# Shaping a minibinder for the acetolactate synthase small subunit

A phenylalanine on a helix, flanked by aliphatic side chains and ringed by charges, marks this site on the acetolactate synthase small subunit from Psychrilyobacter.

Target sequence: MREYQVLVIMKDIPGVLSKISGLFSKRGFNINGITSGVSERDGFFRMTISVIGNKKIIEQIKKQVAKLVDVVEVQIFDKERTIKRELILVKIKTDFKTRTELIEVAEIFKGKIIDISHESLIIELIGDLDKIDGFLRLVQKFEVLEISRTGITAMHRGEKQ

Starting binder: GKELATVEVDKDDFRFEDDNPVYVVTYKGPNGFVKAIVNREGVYVFYYDKDGRLLRREKGKKVTVTYDQ

All structures here, and all verdicts on whether an edit helps or hurts, are computed rather than measured. Each design edits the template, the best binder so far. The binder has 69 residues, and every residue mentioned with a higher number belongs to the target; the rest are the binder's.

## 1. P21V and V25F

Problem: Neither loop residue Pro21 nor strand residue Val25 steadily touches the target. What do P21V and V25F do?

Solution: Predicted binding is improved, and this becomes the template. Val21 grazes Asp128 and Lys131, while Phe25 makes no lasting contact. Glu17 gains a salt bridge to Arg157, Asp18 takes over the one to Arg85, and Asp19 moves to Lys110. Perhaps the loop settles better without proline.

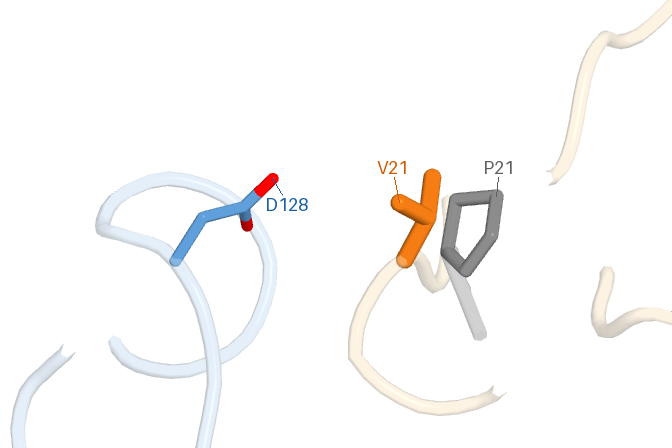
P21V near Asp128, with the old side chain gray, the new one orange and the target blue. In every panel, a dashed line is a polar contact in that particular model; the text goes by what most predictions agree on, which may be fewer bonds.

## 2. N20K, V22H, K62R and T66E

Problem: Loop residue Asn20 touches Arg85 and Gly127 and pairs backbones with Asp128. Val22 rests on Phe109 and Lys131, while Lys62 and Thr66 lie outside the interface. How do N20K, V22H, K62R and T66E fare?

Solution: They rank far lower, with no reliable pose. Lysine near Arg85 and polar histidine against Phe109 are plausible causes.

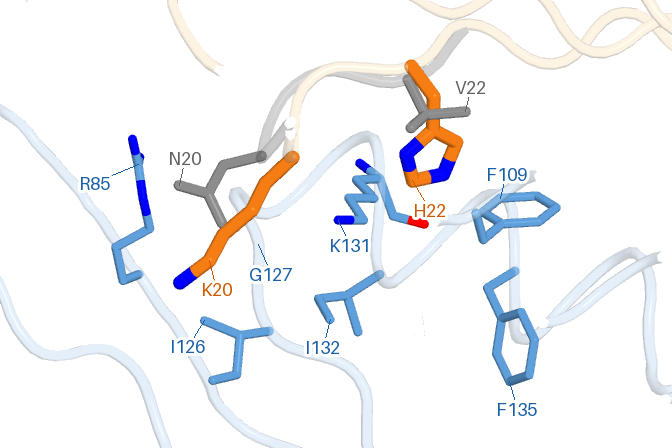
V22H and N20K overlaid on the template's pose, near Arg85, Phe109 and Lys131.

## 3. V21Y and E41W

Problem: In the binder's loops, Val21 grazes Asp128 and Lys131, and Glu41 forms a salt bridge with Lys110. What follows from V21Y and E41W?

Solution: The pair is predicted to weaken binding. The binder's placement is uncertain, but tryptophan cannot pair charges with Lys110, which may contribute.

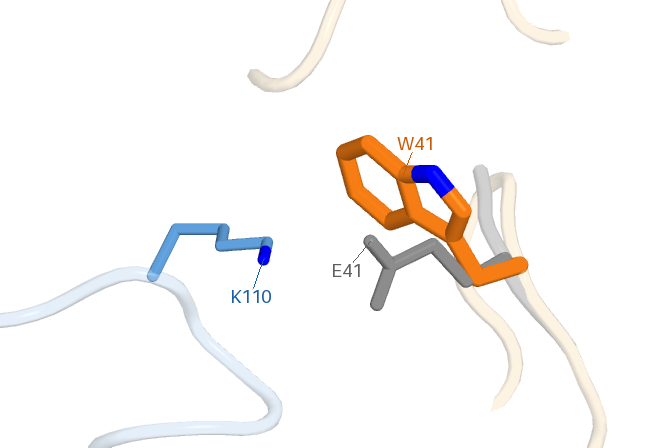
E41W beside the target's Lys110.

## 4. N39Q and L54F

Problem: Strand residue Asn39 hydrogen-bonds to the Ile108 backbone, and loop residue Leu54 leans on Glu101. What happens with the larger side chains of N39Q and L54F?

Solution: Predicted binding is sharply reduced, and no dependable pose emerges. Glutamine may overshoot the backbone bond, or phenylalanine may crowd Glu101.

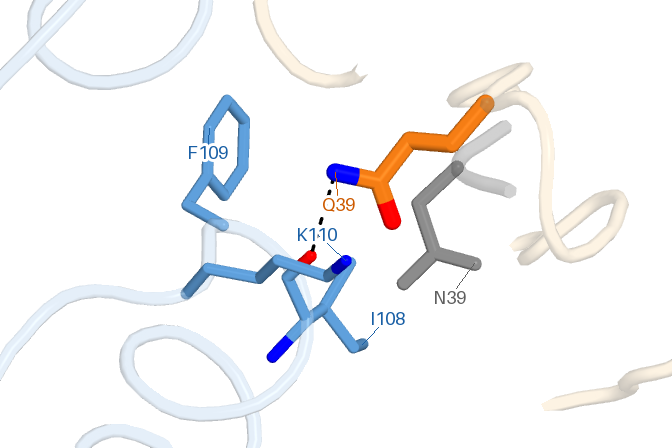
N39Q near Ile108, Phe109 and Lys110.

## 5. A5L, V22I, F33V and K35H

Problem: Val22 touches Phe109 and Lys131, strand residue Lys35 touches Leu138, and Ala5 and Phe33 have no steady partner. What do A5L, V22I, F33V and K35H bring?

Solution: They are predicted to boost binding greatly, giving a new template. Ile22 keeps both partners, His35 adds Arg137, and Thr26 and the Val24 backbone gain hydrogen bonds to that arginine. Isoleucine may cover Phe109 more fully, and removing lysine's charge may let Arg137 approach, though no edit is tested alone.

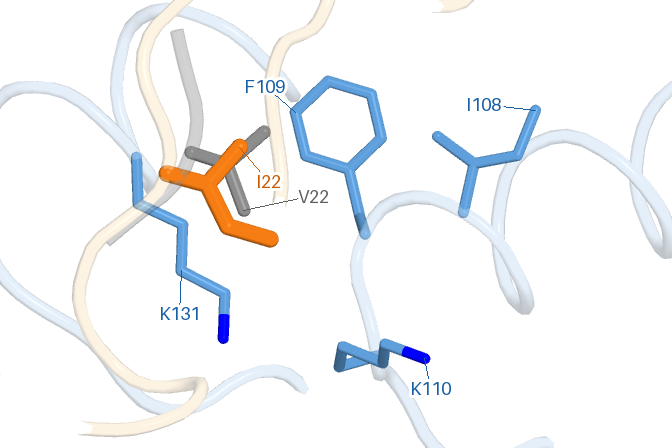
V22I near Ile108, Phe109, Lys110 and Lys131.

## 6. K28E and L54K

Problem: Strand residue Lys28 has no steady target contact, while Leu54 meets Glu101. How do the altered charges of K28E and L54K play out?

Solution: They are computed to be highly unfavorable, leaving the pose unresolved. Although lysine could pair with Glu101, leucine's packing may matter more; K28E could also contribute.

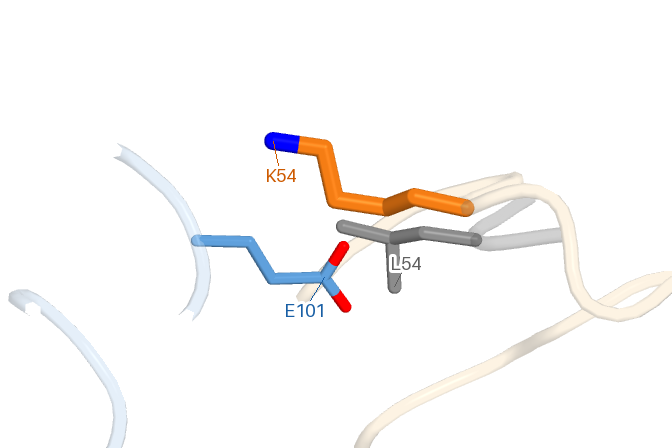
L54K beside the target's Glu101.

## 7. R53N and T66E

Problem: Loop residue Arg53 and strand residue Thr66 both lack steady target contacts. Do R53N and T66E matter?

Solution: The design ranks higher and becomes the template. Neither new residue engages the target, so the contacts do not explain the gain.

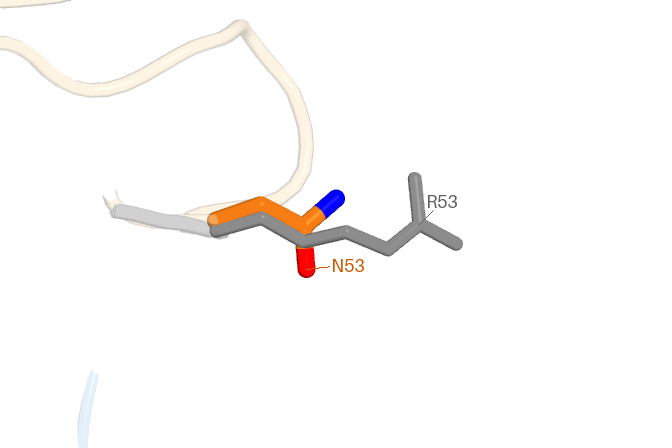
R53N, with no target residue close enough to draw.

## 8. Y48N and L54A

Problem: Strand residue Tyr48 hydrogen-bonds to Glu101 and lies against Lys141, and Leu54 also touches Glu101. What comes of shrinking both with Y48N and L54A?

Solution: Predicted binding is greatly reduced, with no trustworthy pose. The shorter side chains probably cannot reach their partners.

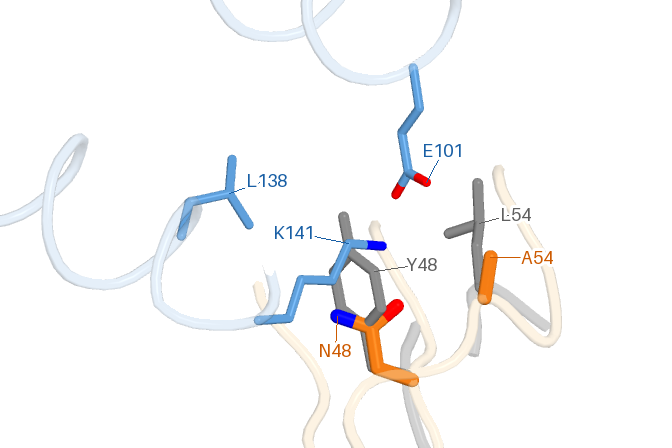
Y48N and L54A near Glu101, Leu138 and Lys141.

## 9. N20S and R57Q

Problem: Asn20 meets Arg85, Gly127 and Asp128, while strand residue Arg57 forms a salt bridge with Glu104. What is the effect of N20S and R57Q?

Solution: They are predicted to diminish binding markedly. Ser20 keeps the Asp128 backbone bond and hydrogen-bonds to Arg85, but leaves Gly127. Gln57 only hydrogen-bonds to Glu104, and Phe46 loses touch with that glutamate. A neutral amide may be a poor substitute for the charge pair.

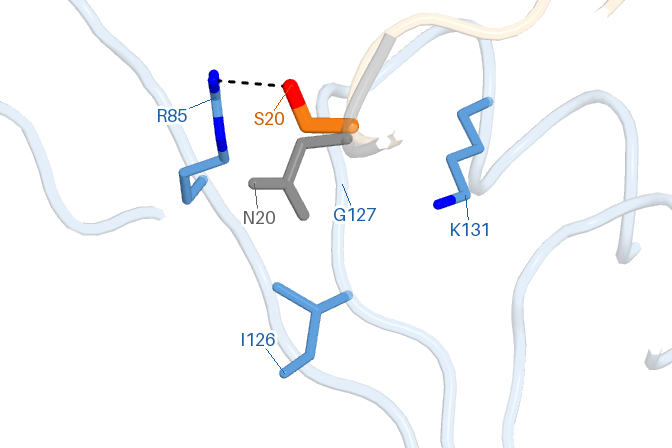
N20S near Arg85, Ile126, Gly127 and Lys131.

## 10. D19N, V21Y, F46M and Y48F

Problem: Asp19 contacts Lys110 and Lys131, and Val21 grazes Asp128. On one strand, Phe46 covers Glu104, Val105 and Ile108, and Tyr48 spans Glu101 and Lys141. How do D19N, V21Y, F46M and Y48F compare?

Solution: The design ranks lower. Asn19 keeps its contacts and Tyr21 adds Arg85, but Met46 retains only Val105. Phe48 loses the Glu101 bond and shifts to Phe142, and Gly52 releases Lys141. These losses seem to outweigh the gains.

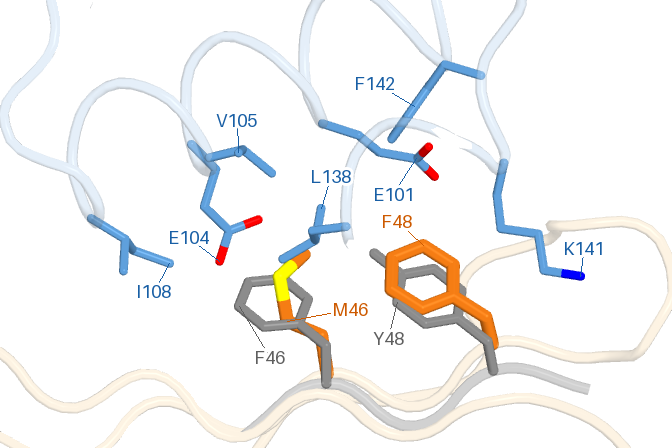
F46M and Y48F near Glu101, Val105, Ile108, Lys141 and Phe142.

## 11. N20P and F46D

Problem: Asn20 pairs backbones with Asp128, and Phe46 covers the helix bearing Val105 and Ile108. What do N20P and F46D do?

Solution: They are predicted to weaken binding severely, and the pose is uncertain. Proline may distort the loop, while aspartate would put a charge on nonpolar surface beside acidic Glu104.

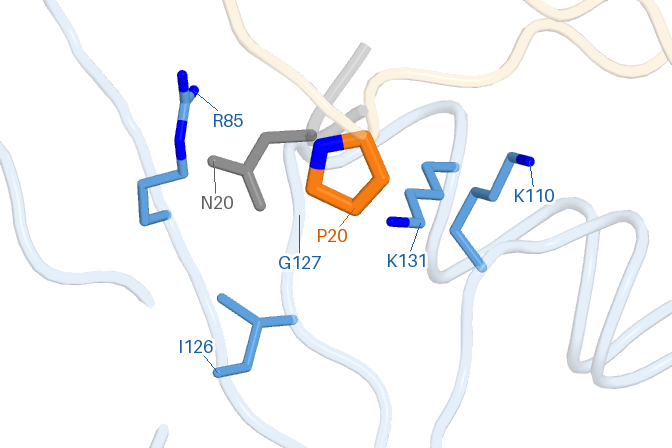
N20P overlaid on the template's pose, near Arg85, Gly127 and Lys131.

## 12. E17M and D18K

Problem: In the binder's loop, Glu17 pairs with Arg157 and Asp18 brushes Arg85. What happens under E17M and D18K?

Solution: The design ranks far lower. Met17 loses the salt bridge, Lys18 sits near the like-charged Arg157, and Asp19 and Asn20 shed contacts. This basic patch appears to prefer an acidic loop.

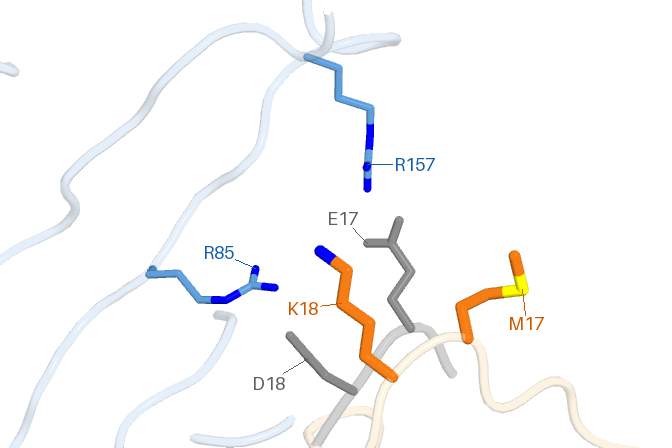
D18K and E17M near Arg85 and Arg157.

## 13. D19G and I37L

Problem: Asp19 touches Lys110 and bonds through its backbone to Lys131. Strand residue Ile37 nestles among Ile108, Phe109 and Leu138. How do D19G and I37L fare?

Solution: Predicted binding is much reduced, without a reliable pose. Leucine's different branching may fit poorly, or glycine may loosen the loop.

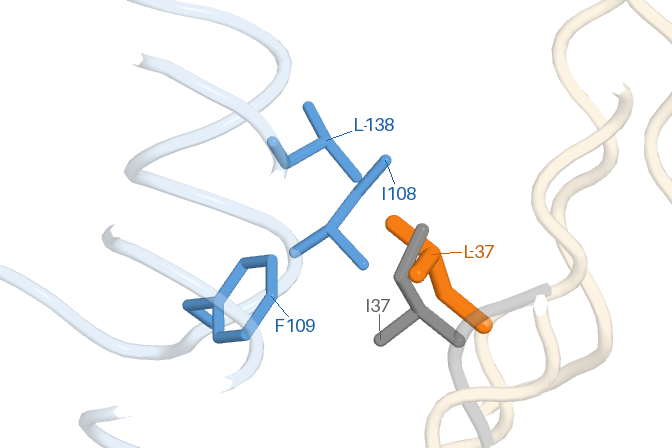
I37L near Ile108, Phe109 and Leu138.

## 14. H35A and I37E

Problem: His35 lies against Arg137 and Leu138, and Ile37 against the nonpolar patch around Phe109. What results from H35A and I37E?

Solution: The pair is computed to be strongly unfavorable, and the binder cannot be placed with confidence. Burying glutamate is probably costly, and alanine would give up histidine's packing.

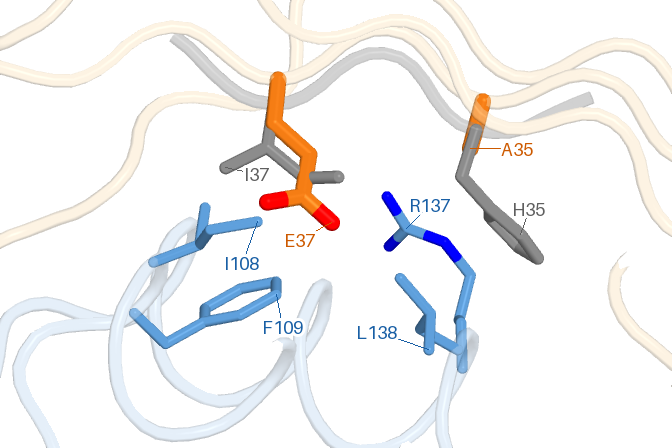
I37E and H35A overlaid on the template's pose, near Ile108, Phe109, Arg137 and Leu138.

## 15. N20D, N39F, F46A and R57Q

Problem: Asn20 and Asn39 bond to the target's backbone, Phe46 covers Val105 and Ile108, and Arg57 pairs with Glu104. Where do N20D, N39F, F46A and R57Q lead?

Solution: They are predicted to diminish binding greatly, with no settled pose. Removing a hydrogen-bonding amide, the ring at 46 and a salt bridge together likely costs too much.

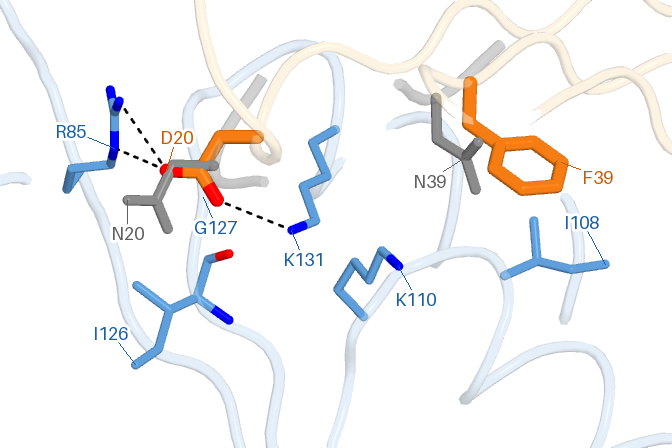
N20D and N39F near Arg85, Ile108, Lys110 and Gly127.

## 16. D19M, N20R, V24K and H35F

Problem: Asp19 touches Lys110, Asn20 touches Arg85, strand residue Val24 rests on Phe109 and Gly134, and His35 meets Arg137 and Leu138. What about D19M, N20R, V24K and H35F?

Solution: This design ranks far lower, and its pose is unclear. The added positive charges may be repelled by the basic surroundings, and Lys24 could be buried against Phe109.

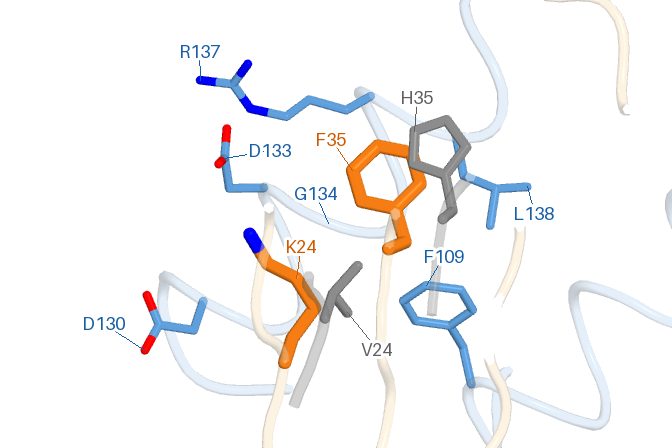
V24K and H35F near Phe109, Gly134, Arg137 and Leu138.

## 17. N39I and Y48I

Problem: Asn39 hydrogen-bonds to the Ile108 backbone, and Tyr48 to Glu101. What changes with the nonpolar edits N39I and Y48I?

Solution: Predicted binding is sharply reduced. Ile39 merely skims Ile108 and Lys110, Ile48 keeps only Lys141, and Asn20 loses its bond to Asp128. Nonpolar contact apparently cannot replace these hydrogen bonds.

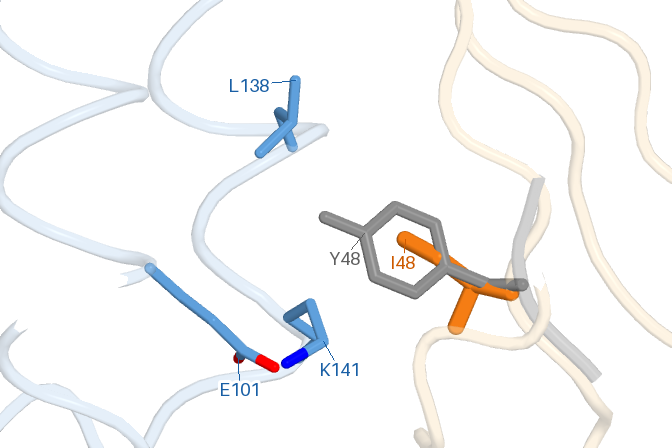
Y48I near Glu101, Leu138 and Lys141.

## 18. I22L, E41P, F46K and G52N

Problem: Ile22 touches Phe109, Glu41 pairs with Lys110, Phe46 covers Val105 and Ile108, and the loop backbone at Gly52 bonds to Lys141. How do I22L, E41P, F46K and G52N perform?

Solution: They are computed to be very unfavorable, with no credible pose. Possible causes include the missing salt bridge and a charge in place of Phe46's ring.

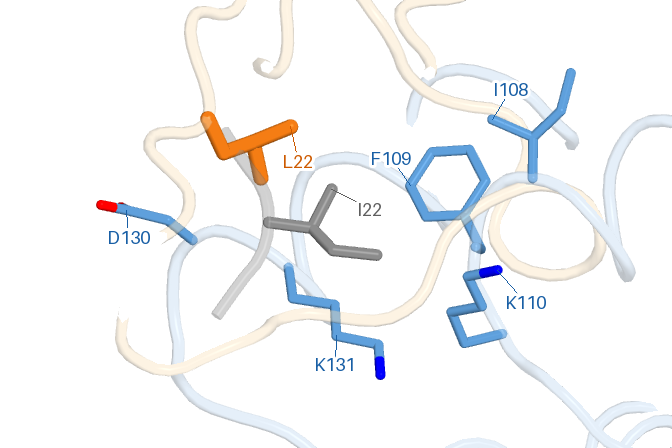
I22L overlaid on the template's pose, near Phe109, Lys110 and Lys131.

## 19. E17S, I22A, L54V and R57L

Problem: Glu17 and Arg57 form salt bridges with Arg157 and Glu104, Ile22 touches Phe109 and Lys131, and Leu54 meets Glu101. What do E17S, I22A, L54V and R57L yield?

Solution: They are predicted to weaken binding greatly. The pose is in doubt, but losing both charge pairs while trimming nonpolar side chains is a likely reason.

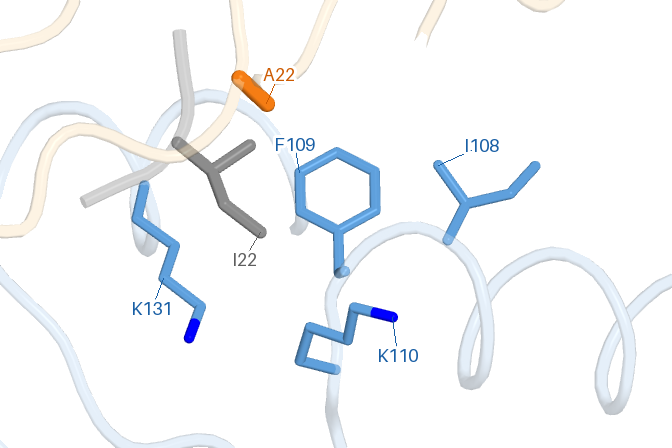
I22A near Ile108, Phe109, Lys110 and Lys131.

## What the target wants

Design 7 is the best overall. It carries A5L, P21V, V22I, V25F, F33V, K35H, R53N and T66E, ranks far higher than the start and has a confidently predicted interface.

Final binder: GKELLTVEVDKDDFRFEDDNVIYVFTYKGPNGVVHAIVNREGVYVFYYDKDGNLLRREKGKKVTVEYDQ

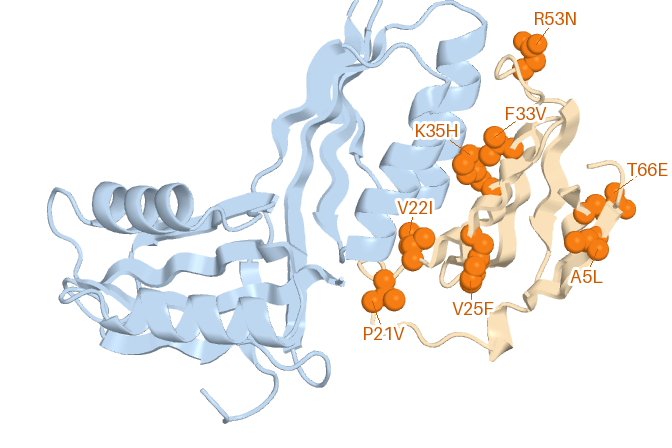
The final complex, with the target pale blue, the binder pale orange and side chains that differ from the start as orange spheres.

The predictions favor a nonpolar center, with branched Ile22, Val24 and Ile37 around the target's Phe109, and aromatic Tyr44 and Phe46 over Ile108. Around it they favor hydrogen bonds from Asn39 to the Ile108 backbone, from Tyr48 to Glu101 and from Thr26 to Arg137, with His35 against Arg137 and Leu54 against Glu101. At the rim, they favor Glu17, Glu41 and Arg57 opposite Arg157, Lys110 and Glu104, and an acidic loop that holds Asn20 against the Asp128 backbone.

They disfavor charges in the center, positive residues in the acidic loop, smaller packing residues and the loss of hydrogen-bonding groups or salt bridges. Because every design combines edits, each preference at a single position remains an inference.